# Tuning a helical minibinder against an FHA domain

The starting design is a 73-residue minibinder that lays its second and third helices across loops and strand residues of its target, an FHA domain-containing protein from an Armatimonadota bacterium.

Target sequence: MRNDPSDPKRRQELEDTQLLRRALSGEAARQTQAQWATQCTVEVYDVEGNLLEMRTVPAEGLTIGRAADRDLRLPDRTVSRQHARIERVDGRYYLDDTGSLNDTLIDGEPVRGRAQLYDGATLTVGLHQLRITVR

Starting design: SRRARRFARRLRYLYEHGPSSEFQLAAIEILRQTSGSDRAYLLELVRPLMDKIRERKRRRRERRRRGGGRRNQ

Predicted complex (target, then binder):
């Protein structure tokens, strides 16, 4: 009885597993980073998965946070006022820890300090997801 | 709904017993697969818990700074 596939609880667990498997498949396709990147774009998604905006990281970098003076403002309270910064150094793009990256993930892994961004990476900032394209 | 309440119980468990990154990811995945009143219900649970996680990490960071250095840091 407990292993019955018609059990609603069992069916829900199977559906949840399938969703995770699809997410992992997408993650695996994004393993390689460009060595000499010339452009980095950021697609910002809300909690509903809607694209809110798309930004190109400028030469001076892109600050991210809830505060009004951030280049990419995410006005949700789950985002730190001065949350993070993306910058280009020696042909690579990095996410810098500004002391609030405890709730920032790159493809599910917590960020500590400076982390290199790669094409197809998904940043999690509070409850927002940011899709990174590097070329 | 019954599904939404199940999700809420899982999220509370992850908040209480797991690493905060696991809670955050689970919240994102669950919010994405819900809509309407179910999403609103779950979001009201998740936002305060995210606030508590951030405050807890802020206090831990502040204690490390004090414990590892001088008072004038």
């Amino acid at each position: 009885m407990r292993n019955d596939p018609s059990d609603p609880k069992r069916r829900q667990e199977l559906e949840d597993t399938q969703l995770l498997r699809r997410a992992l498949s997408g993650e695996a396709a994004r393993q390689t980073q460009a060595q000499w990147a010339t452009q980095c774009t950021v697609e910002v998604y809300d909690v509903e998965g809607n694209l809110l905006e798309m930004r190109t990281v400028p030469a001076e970098g892109l600050t991210i946070g809830r505060a009004a003076d951030r280049d990419l403002r995410l006005p949700d309270r789950t985002v730190s006022r001065q949350h993070a910064r993306i910058e280009r150094v020696d042909g690579r793009y990095y996410l810098d820890d500004t002391g609030s990256l405890n709730d920032t993930l790159i493809d599910g892994e917590p960020v500590r300090g400076r982390a290199q961004l790669y094409d197809g990476a998904t940043l999690t900032v509070g409850l927002h997801q940011l899709r990174i394209t590097v070329r | 709904s019954r599904r939404a309440r199940r999700f809420a119980r899982r999220l509370r468990y992850l908040y209480e017993h797991g690493p905060s990154s696991e809670f955050q990811l689970a919240a994102i995945e669950i919010l994405r697969q819900t809509s309407g009143s179910d999403r609103a219900y779950l979001l009201e649970l998740v936002r305060p818990l995210m606030d508590k996680i951030r405050e807890r990490k802020r206090r831990r960071r502040e204690r490390r700074r004090r414990g590892g250095g001088r008072r004038n840091q």

On binder helix 2, Ser21 and Leu25 rest against target Leu105, while Gln24 hydrogen-bonds to the target backbone at Asp103 and Gly126. Binder Ile28, Leu31 and Val46 gather around target Leu127, and binder Met50 lies against target Thr78 and Gly126. On helix 3, Arg39, Arg47, Asp51 and Arg54 form salt bridges with target Glu48, Asp76, Arg77 and Asp103, respectively.

All structures and binding effects here are computed, not measured, and may be mistaken. Each mutant is made from, and compared with, the best binder so far, called the incumbent.

## 1. R32I+K57L

Is R32I+K57L predicted to be the better binder? No, it is predicted to be worse. In the starting design, binder Arg32 touches target Gly49 and hydrogen-bonds to target Gln129, while binder Lys57 leans on target Asn102. Both replacements remove a positive charge and a hydrogen-bond donor, which may matter, but the mutant cannot be placed reliably and neither mutation can be singled out.

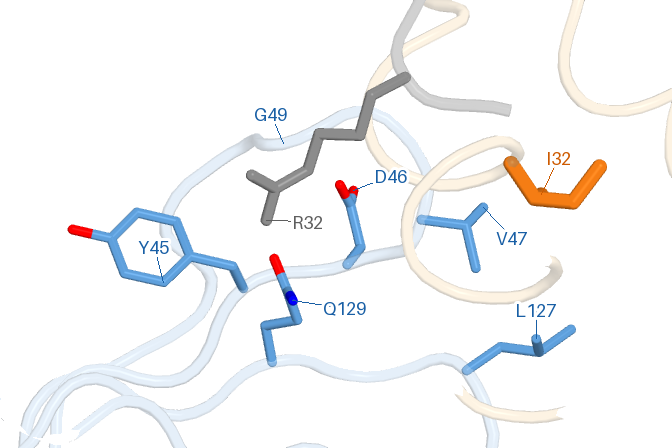
R32I is overlaid on the earlier pose near target Gly49 and Gln129, with the old side chain gray, the new one orange and target residues blue. Dashes in these pictures mark polar contacts in a single prediction; the discussion ignores those that don't recur across predictions.

## 2. R54V+K57D

Is there any binding penalty from R54V+K57D? Yes, a penalty is predicted. Binder Arg54 pairs with target Asp103 and hydrogen-bonds to target Ser80, and valine can do neither. Binder Asp57 may also bring negative charge near that target aspartate. Both explanations are inferences, since the mutant's position is uncertain.

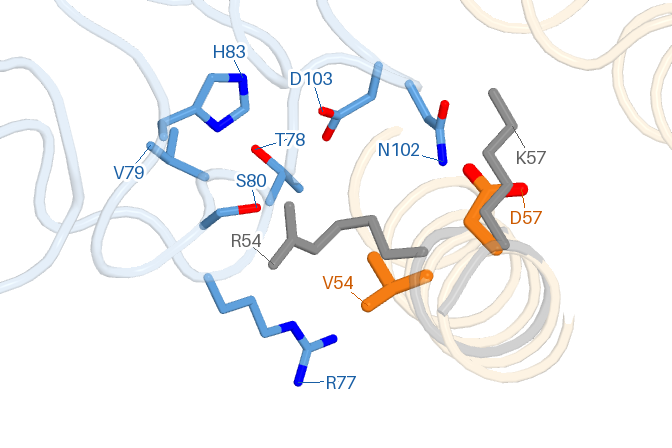
R54V+K57D is overlaid on the earlier pose beside target Ser80, Asn102 and Asp103.

## 3. F7I+K57L

What verdict would you give F7I+K57L? Unfavourable; predicted binding goes down, and the starting design remains the incumbent. Binder Phe7, on helix 1, has no lasting target contact, whereas binder Lys57 touches target Asn102. Leucine may suit that polar loop poorly, or losing the phenylalanine may disturb the binder's fold. No dependable model of the complex is available to decide.

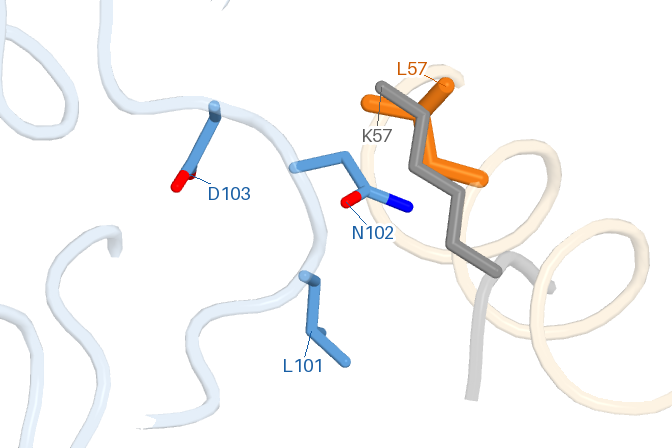
K57L is shown beside target Leu101, Asn102 and Asp103.

## 4. M50F+K57S

Does M50F+K57S gain or lose affinity compared with the incumbent? It gains a great deal of predicted affinity, and both mutations carry forward. Binder Phe50 keeps methionine's contacts with target Thr78 and Gly126 and also reaches target Leu127. Binder Ser57 gives up lysine's contact with target Asn102, and binder Arg54 stops packing against target Thr78. A broad, rigid ring plausibly covers this largely nonpolar patch better, although the gain belongs to the pair.

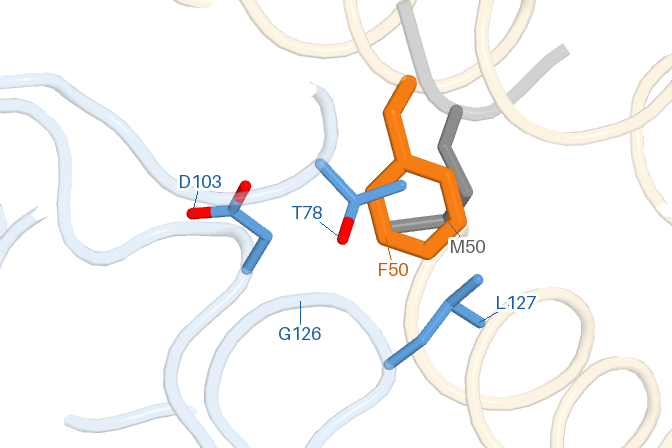
M50F is shown with target Thr78, Gly126 and Leu127.

## 5. F50L+Q73W

Would you keep F50L+Q73W or drop it? Drop it; predicted binding suffers badly, and no clear binding arrangement emerges. Leucine is hydrophobic but may be too small to span target Thr78, Gly126 and Leu127 as binder Phe50 does. Gln73, the binder's last residue, makes no regular target contact, though an effect of tryptophan there cannot be excluded.

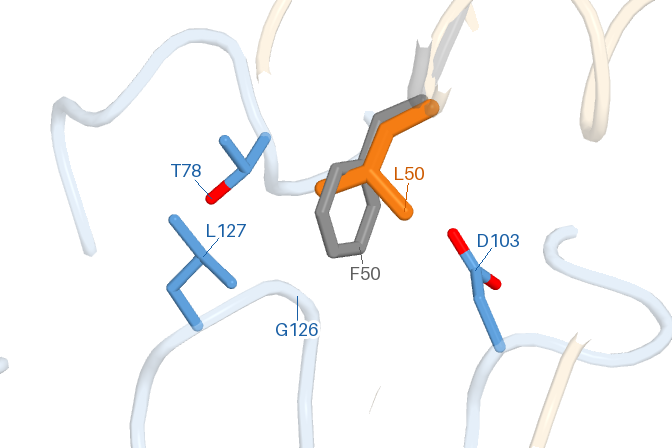
F50L is shown against target Thr78, Gly126 and Leu127.

## 6. Q24K+Q73F

Is Q24K+Q73F predicted to bind better than the incumbent? No, it is predicted to be far worse. Binder Gln24 lies against target Leu105 and Thr124 and hydrogen-bonds to the target backbone at Asp103 and Gly126. Its amide can both donate and accept hydrogen bonds, whereas lysine only donates and adds a charge. That seems a likelier cause than the change at the binder's free end, but the mutant's contacts are unresolved.

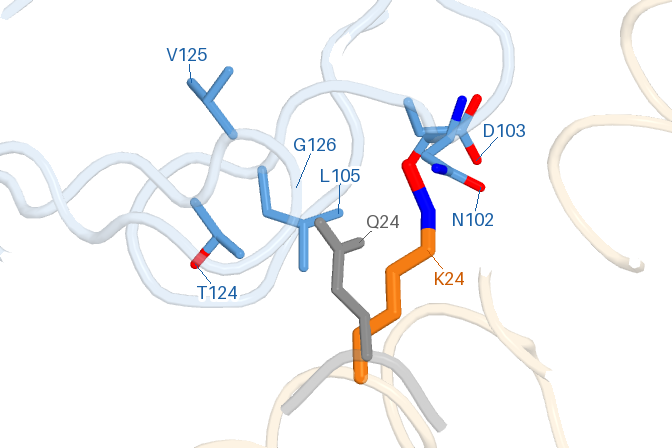
Q24K is shown among target Asp103, Leu105, Thr124 and Gly126.

## 7. R32E+F50Q

Does R32E+F50Q carry a binding penalty? Yes, a large one is predicted. The first mutation reverses the charge of a binder residue that hydrogen-bonds to target Gln129. The second substitutes a polar amide for the ring covering target Thr78, Gly126 and Leu127. Either could contribute, and the mutant finds no convincing seat on the target.

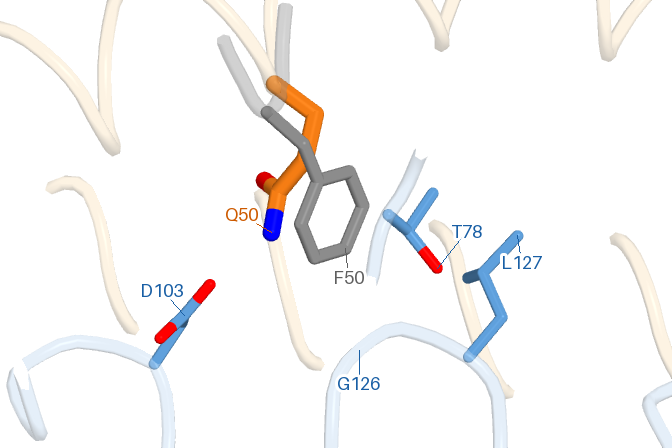
F50Q is overlaid on the earlier pose near target Thr78, Gly126 and Leu127.

## 8. R54W+Q73I

How would you judge R54W+Q73I for binding the target? Unfavourable; computed binding falls steeply. In the incumbent, binder Arg54 forms a salt bridge with target Asp103 and hydrogen-bonds to the backbone of target Thr78, while binder Gln73 stays off the interface. Bulky, uncharged tryptophan probably fits these polar partners poorly, though where the mutant would sit is unclear.

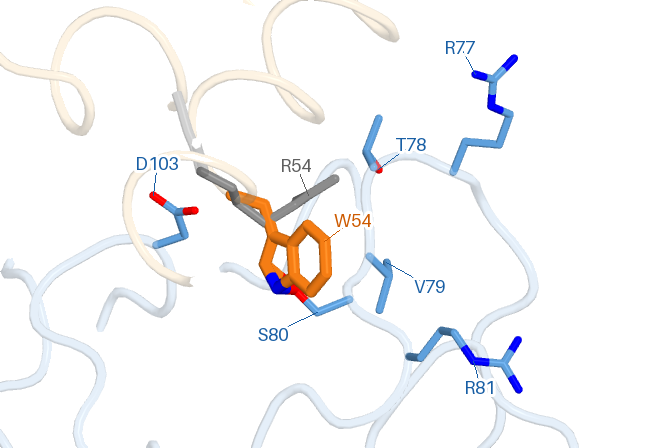
R54W is shown near target Arg77, Thr78, Ser80 and Asp103.

## 9. Q24M+R54I

Does Q24M+R54I gain or lose affinity? It loses heavily in the prediction, with no trustworthy bound structure. Binder Gln24 and Arg54 both hydrogen-bond to the target backbone, and the arginine also pairs with target Asp103. Methionine and isoleucine cannot reproduce these interactions and may cover polar target groups without giving them partners.

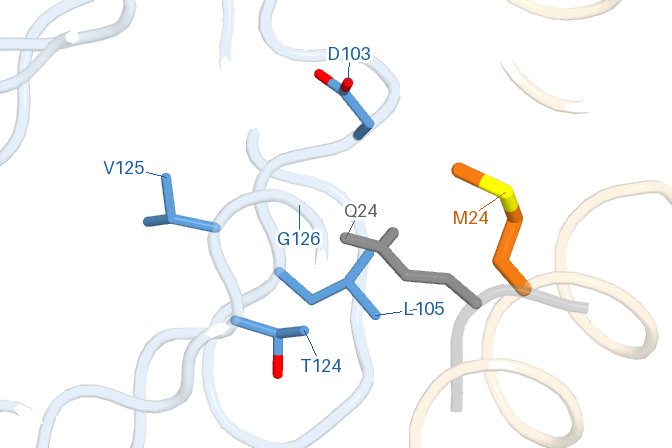
Q24M is overlaid on the earlier pose among target Asp103, Leu105, Thr124 and Gly126.

## 10. A27S+P48E

Would you keep A27S+P48E or drop it? Keep it; predicted binding improves, making this the new incumbent. Before and after, binder position 27 only grazes target Leu127, and binder position 48 only brushes target Arg77. The contacts change nearby: binder Glu44 gains a salt bridge to target Arg77, and binder Arg47 loses contact with target Thr78.

Proline interrupts a helix's backbone hydrogen bonding, so replacing it may let helix 3 settle better, and glutamate adds negative charge near the target arginine. The serine's share is unknown.

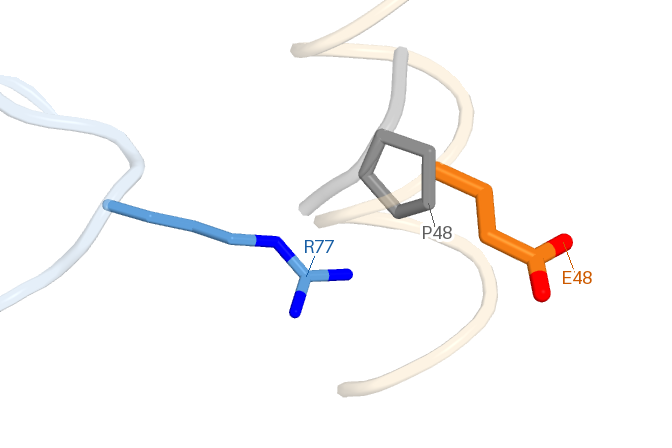
P48E is shown beside target Arg77.

## 11. Q24I+I28S

Is Q24I+I28S expected to be the better binder? No, it is expected to be far worse. Isoleucine cannot make binder Gln24's hydrogen bond to the backbone of target Gly126. Small, polar serine offers little of the surface that binder Ile28 presses against target Leu127 and Gln129. Helix 2 probably loses both kinds of grip, though the mutant's placement is too doubtful to confirm it.

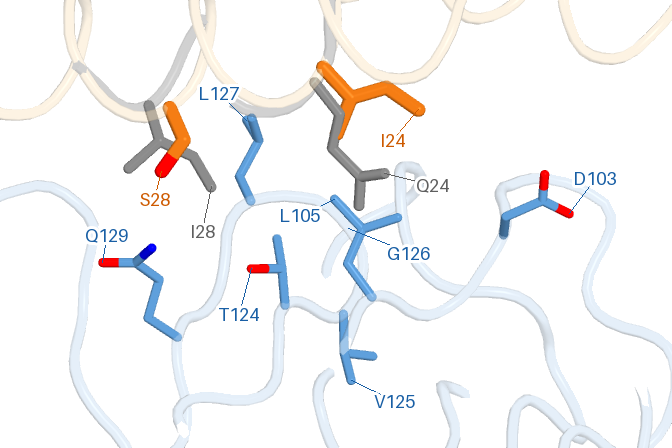
Q24I+I28S is overlaid on the earlier pose near target Leu105, Gly126, Leu127 and Gln129.

## 12. S21D+F50Y

Is there any binding penalty from S21D+F50Y? Yes, the prediction shows one. Binder Asp21 keeps serine's contact with target Leu105 and adds target Pro110, but sits near the like charge of target Asp103. Binder Tyr50 still touches target Thr78 and now hydrogen-bonds to target Asn102, while leaving target Gly126 and Leu127. Binder Ile28 also shifts from target Gln129 to Val47. Repulsion and lost nonpolar packing may outweigh the new hydrogen bond.

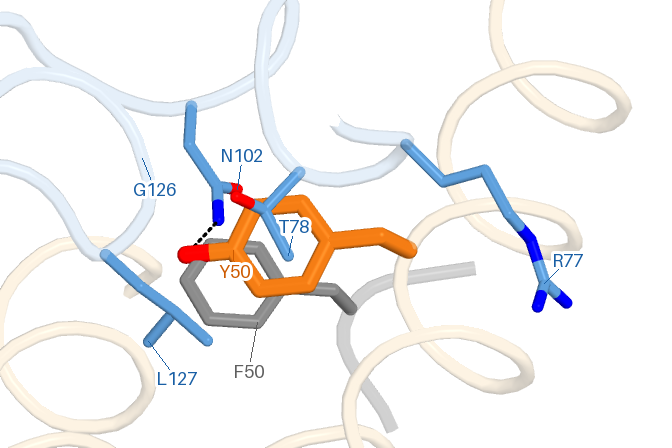
F50Y is shown with target Thr78, Asn102, Gly126 and Leu127.

## 13. R54K+S57K

What verdict would you give R54K+S57K? Favourable; predicted binding goes up, and both mutations carry forward. By this stage, binder Arg54 hydrogen-bonds to the backbone of target Arg77 and touches target Leu101. Lysine keeps both contacts and adds target Asn102, although it lies near positively charged target Arg66.

At binder position 57, the restored lysine retains serine's contact with target Leu101, hydrogen-bonds to that residue's backbone and forms a salt bridge with target Asp103. These new polar contacts plausibly explain the gain. The starting design's Lys57 lacks them, so a residue's role depends on the surrounding design.

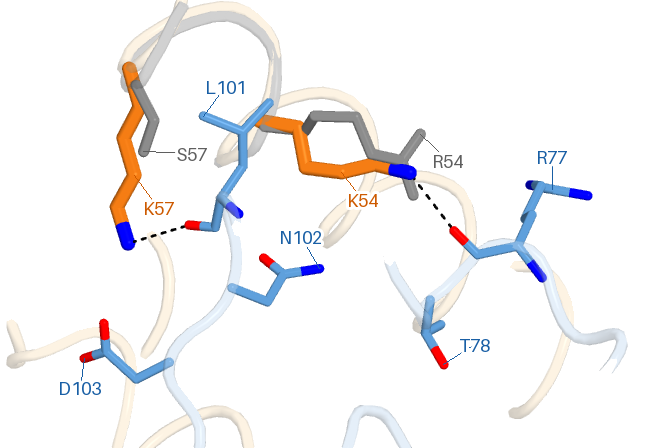
R54K+S57K is shown with target Arg77, Leu101, Asn102 and Asp103.

## 14. V46M+K54D

Does V46M+K54D gain or lose affinity against the incumbent? It loses predicted affinity by a wide margin. Binder Met46 touches target Leu127 as valine does, but binder Leu31 loses its contact there, perhaps through crowding. Binder Asp54 keeps only target Leu101, giving up target Asn102 and the hydrogen bond to the backbone of target Arg77. A short carboxylate cannot donate that bond, which may account for part of the loss.

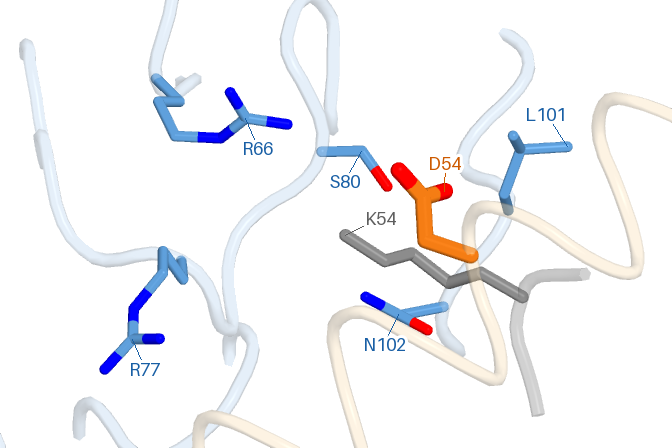
K54D is shown near target Arg66, Arg77, Leu101 and Asn102.

## 15. R10E+E29R

Would you keep R10E+E29R or drop it? Either would do; predicted binding hardly shifts, so the incumbent stays. Binder positions 10, on helix 1, and 29, on helix 2, have no persistent target contact with either charge. Binder Arg32 gains a hydrogen bond to the backbone of target Val47, without evident benefit.

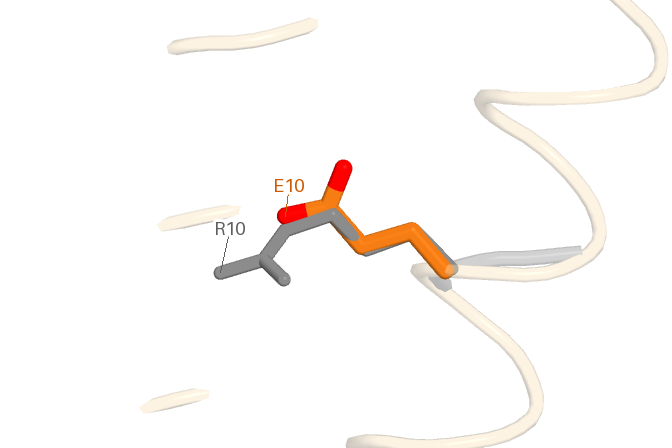
R10E is shown with no target residue near enough to draw.

## 16. R6A+F7R

Is R6A+F7R predicted to be the better binder? No, it is predicted to be comparable, and the incumbent is retained. Both positions lie on binder helix 1, and neither engages the target consistently before or after mutation. That probably explains why such large changes in chemistry are tolerated.

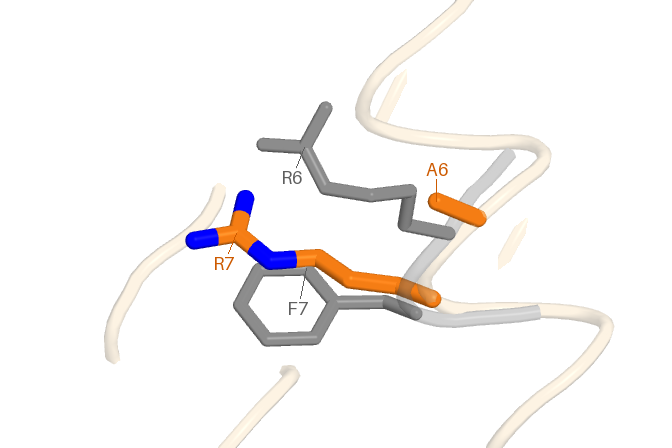
R6A+F7R is shown with no target residue close enough to appear.

## What this target wants from a binder

The best design is mutant 13, which is predicted to bind far better than the start and has a confidently modelled interface. It carries A27S+P48E+M50F+R54K, with position 57 back at its original lysine.

Final design: SRRARRFARRLRYLYEHGPSSEFQLASIEILRQTSGSDRAYLLELVRELFDKIKERKRRRRERRRRGGGRRNQ

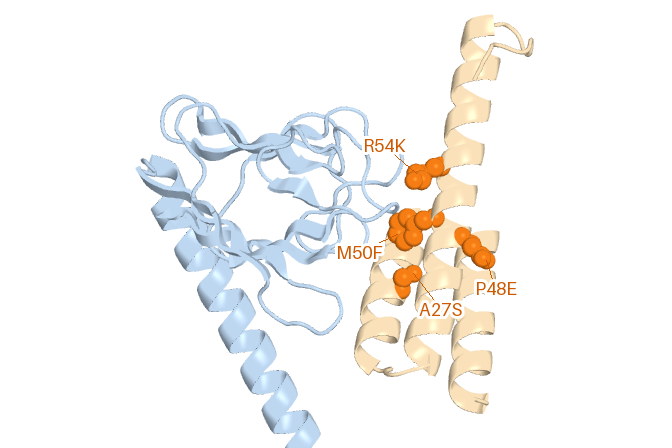
The final complex is shown with the target pale blue, the binder pale orange and side chains that differ from the start as orange spheres.

The predictions favour a nonpolar centre around target Leu127, built from binder Ile28, Leu31, Val46 and Phe50, with the ring also covering target Thr78, Asn102 and Gly126. Alongside it, they favour glutamine at binder position 24 to bond with the target backbone, while binder Ser21 and Leu25 rest on target Leu105.

Around that centre, they favour complementary charges: binder Arg39 with target Glu48, binder Arg47 with target Asp76, binder Glu44 and Asp51 with target Arg77, and binder Lys57 with target Asp103. Binder position 54 appears to need a long, positive hydrogen-bond donor, and helix 3 may benefit from having no proline at 48.

Because every mutant pairs two mutations, single-position preferences remain inferences. On the binder, the predictions argue against leucine, glutamine or tyrosine at 50, lysine or hydrophobic residues at 24, and hydrophobic or acidic residues at 54 and 57. With less evidence, they also discourage an acid at 21 and a small polar residue at 28.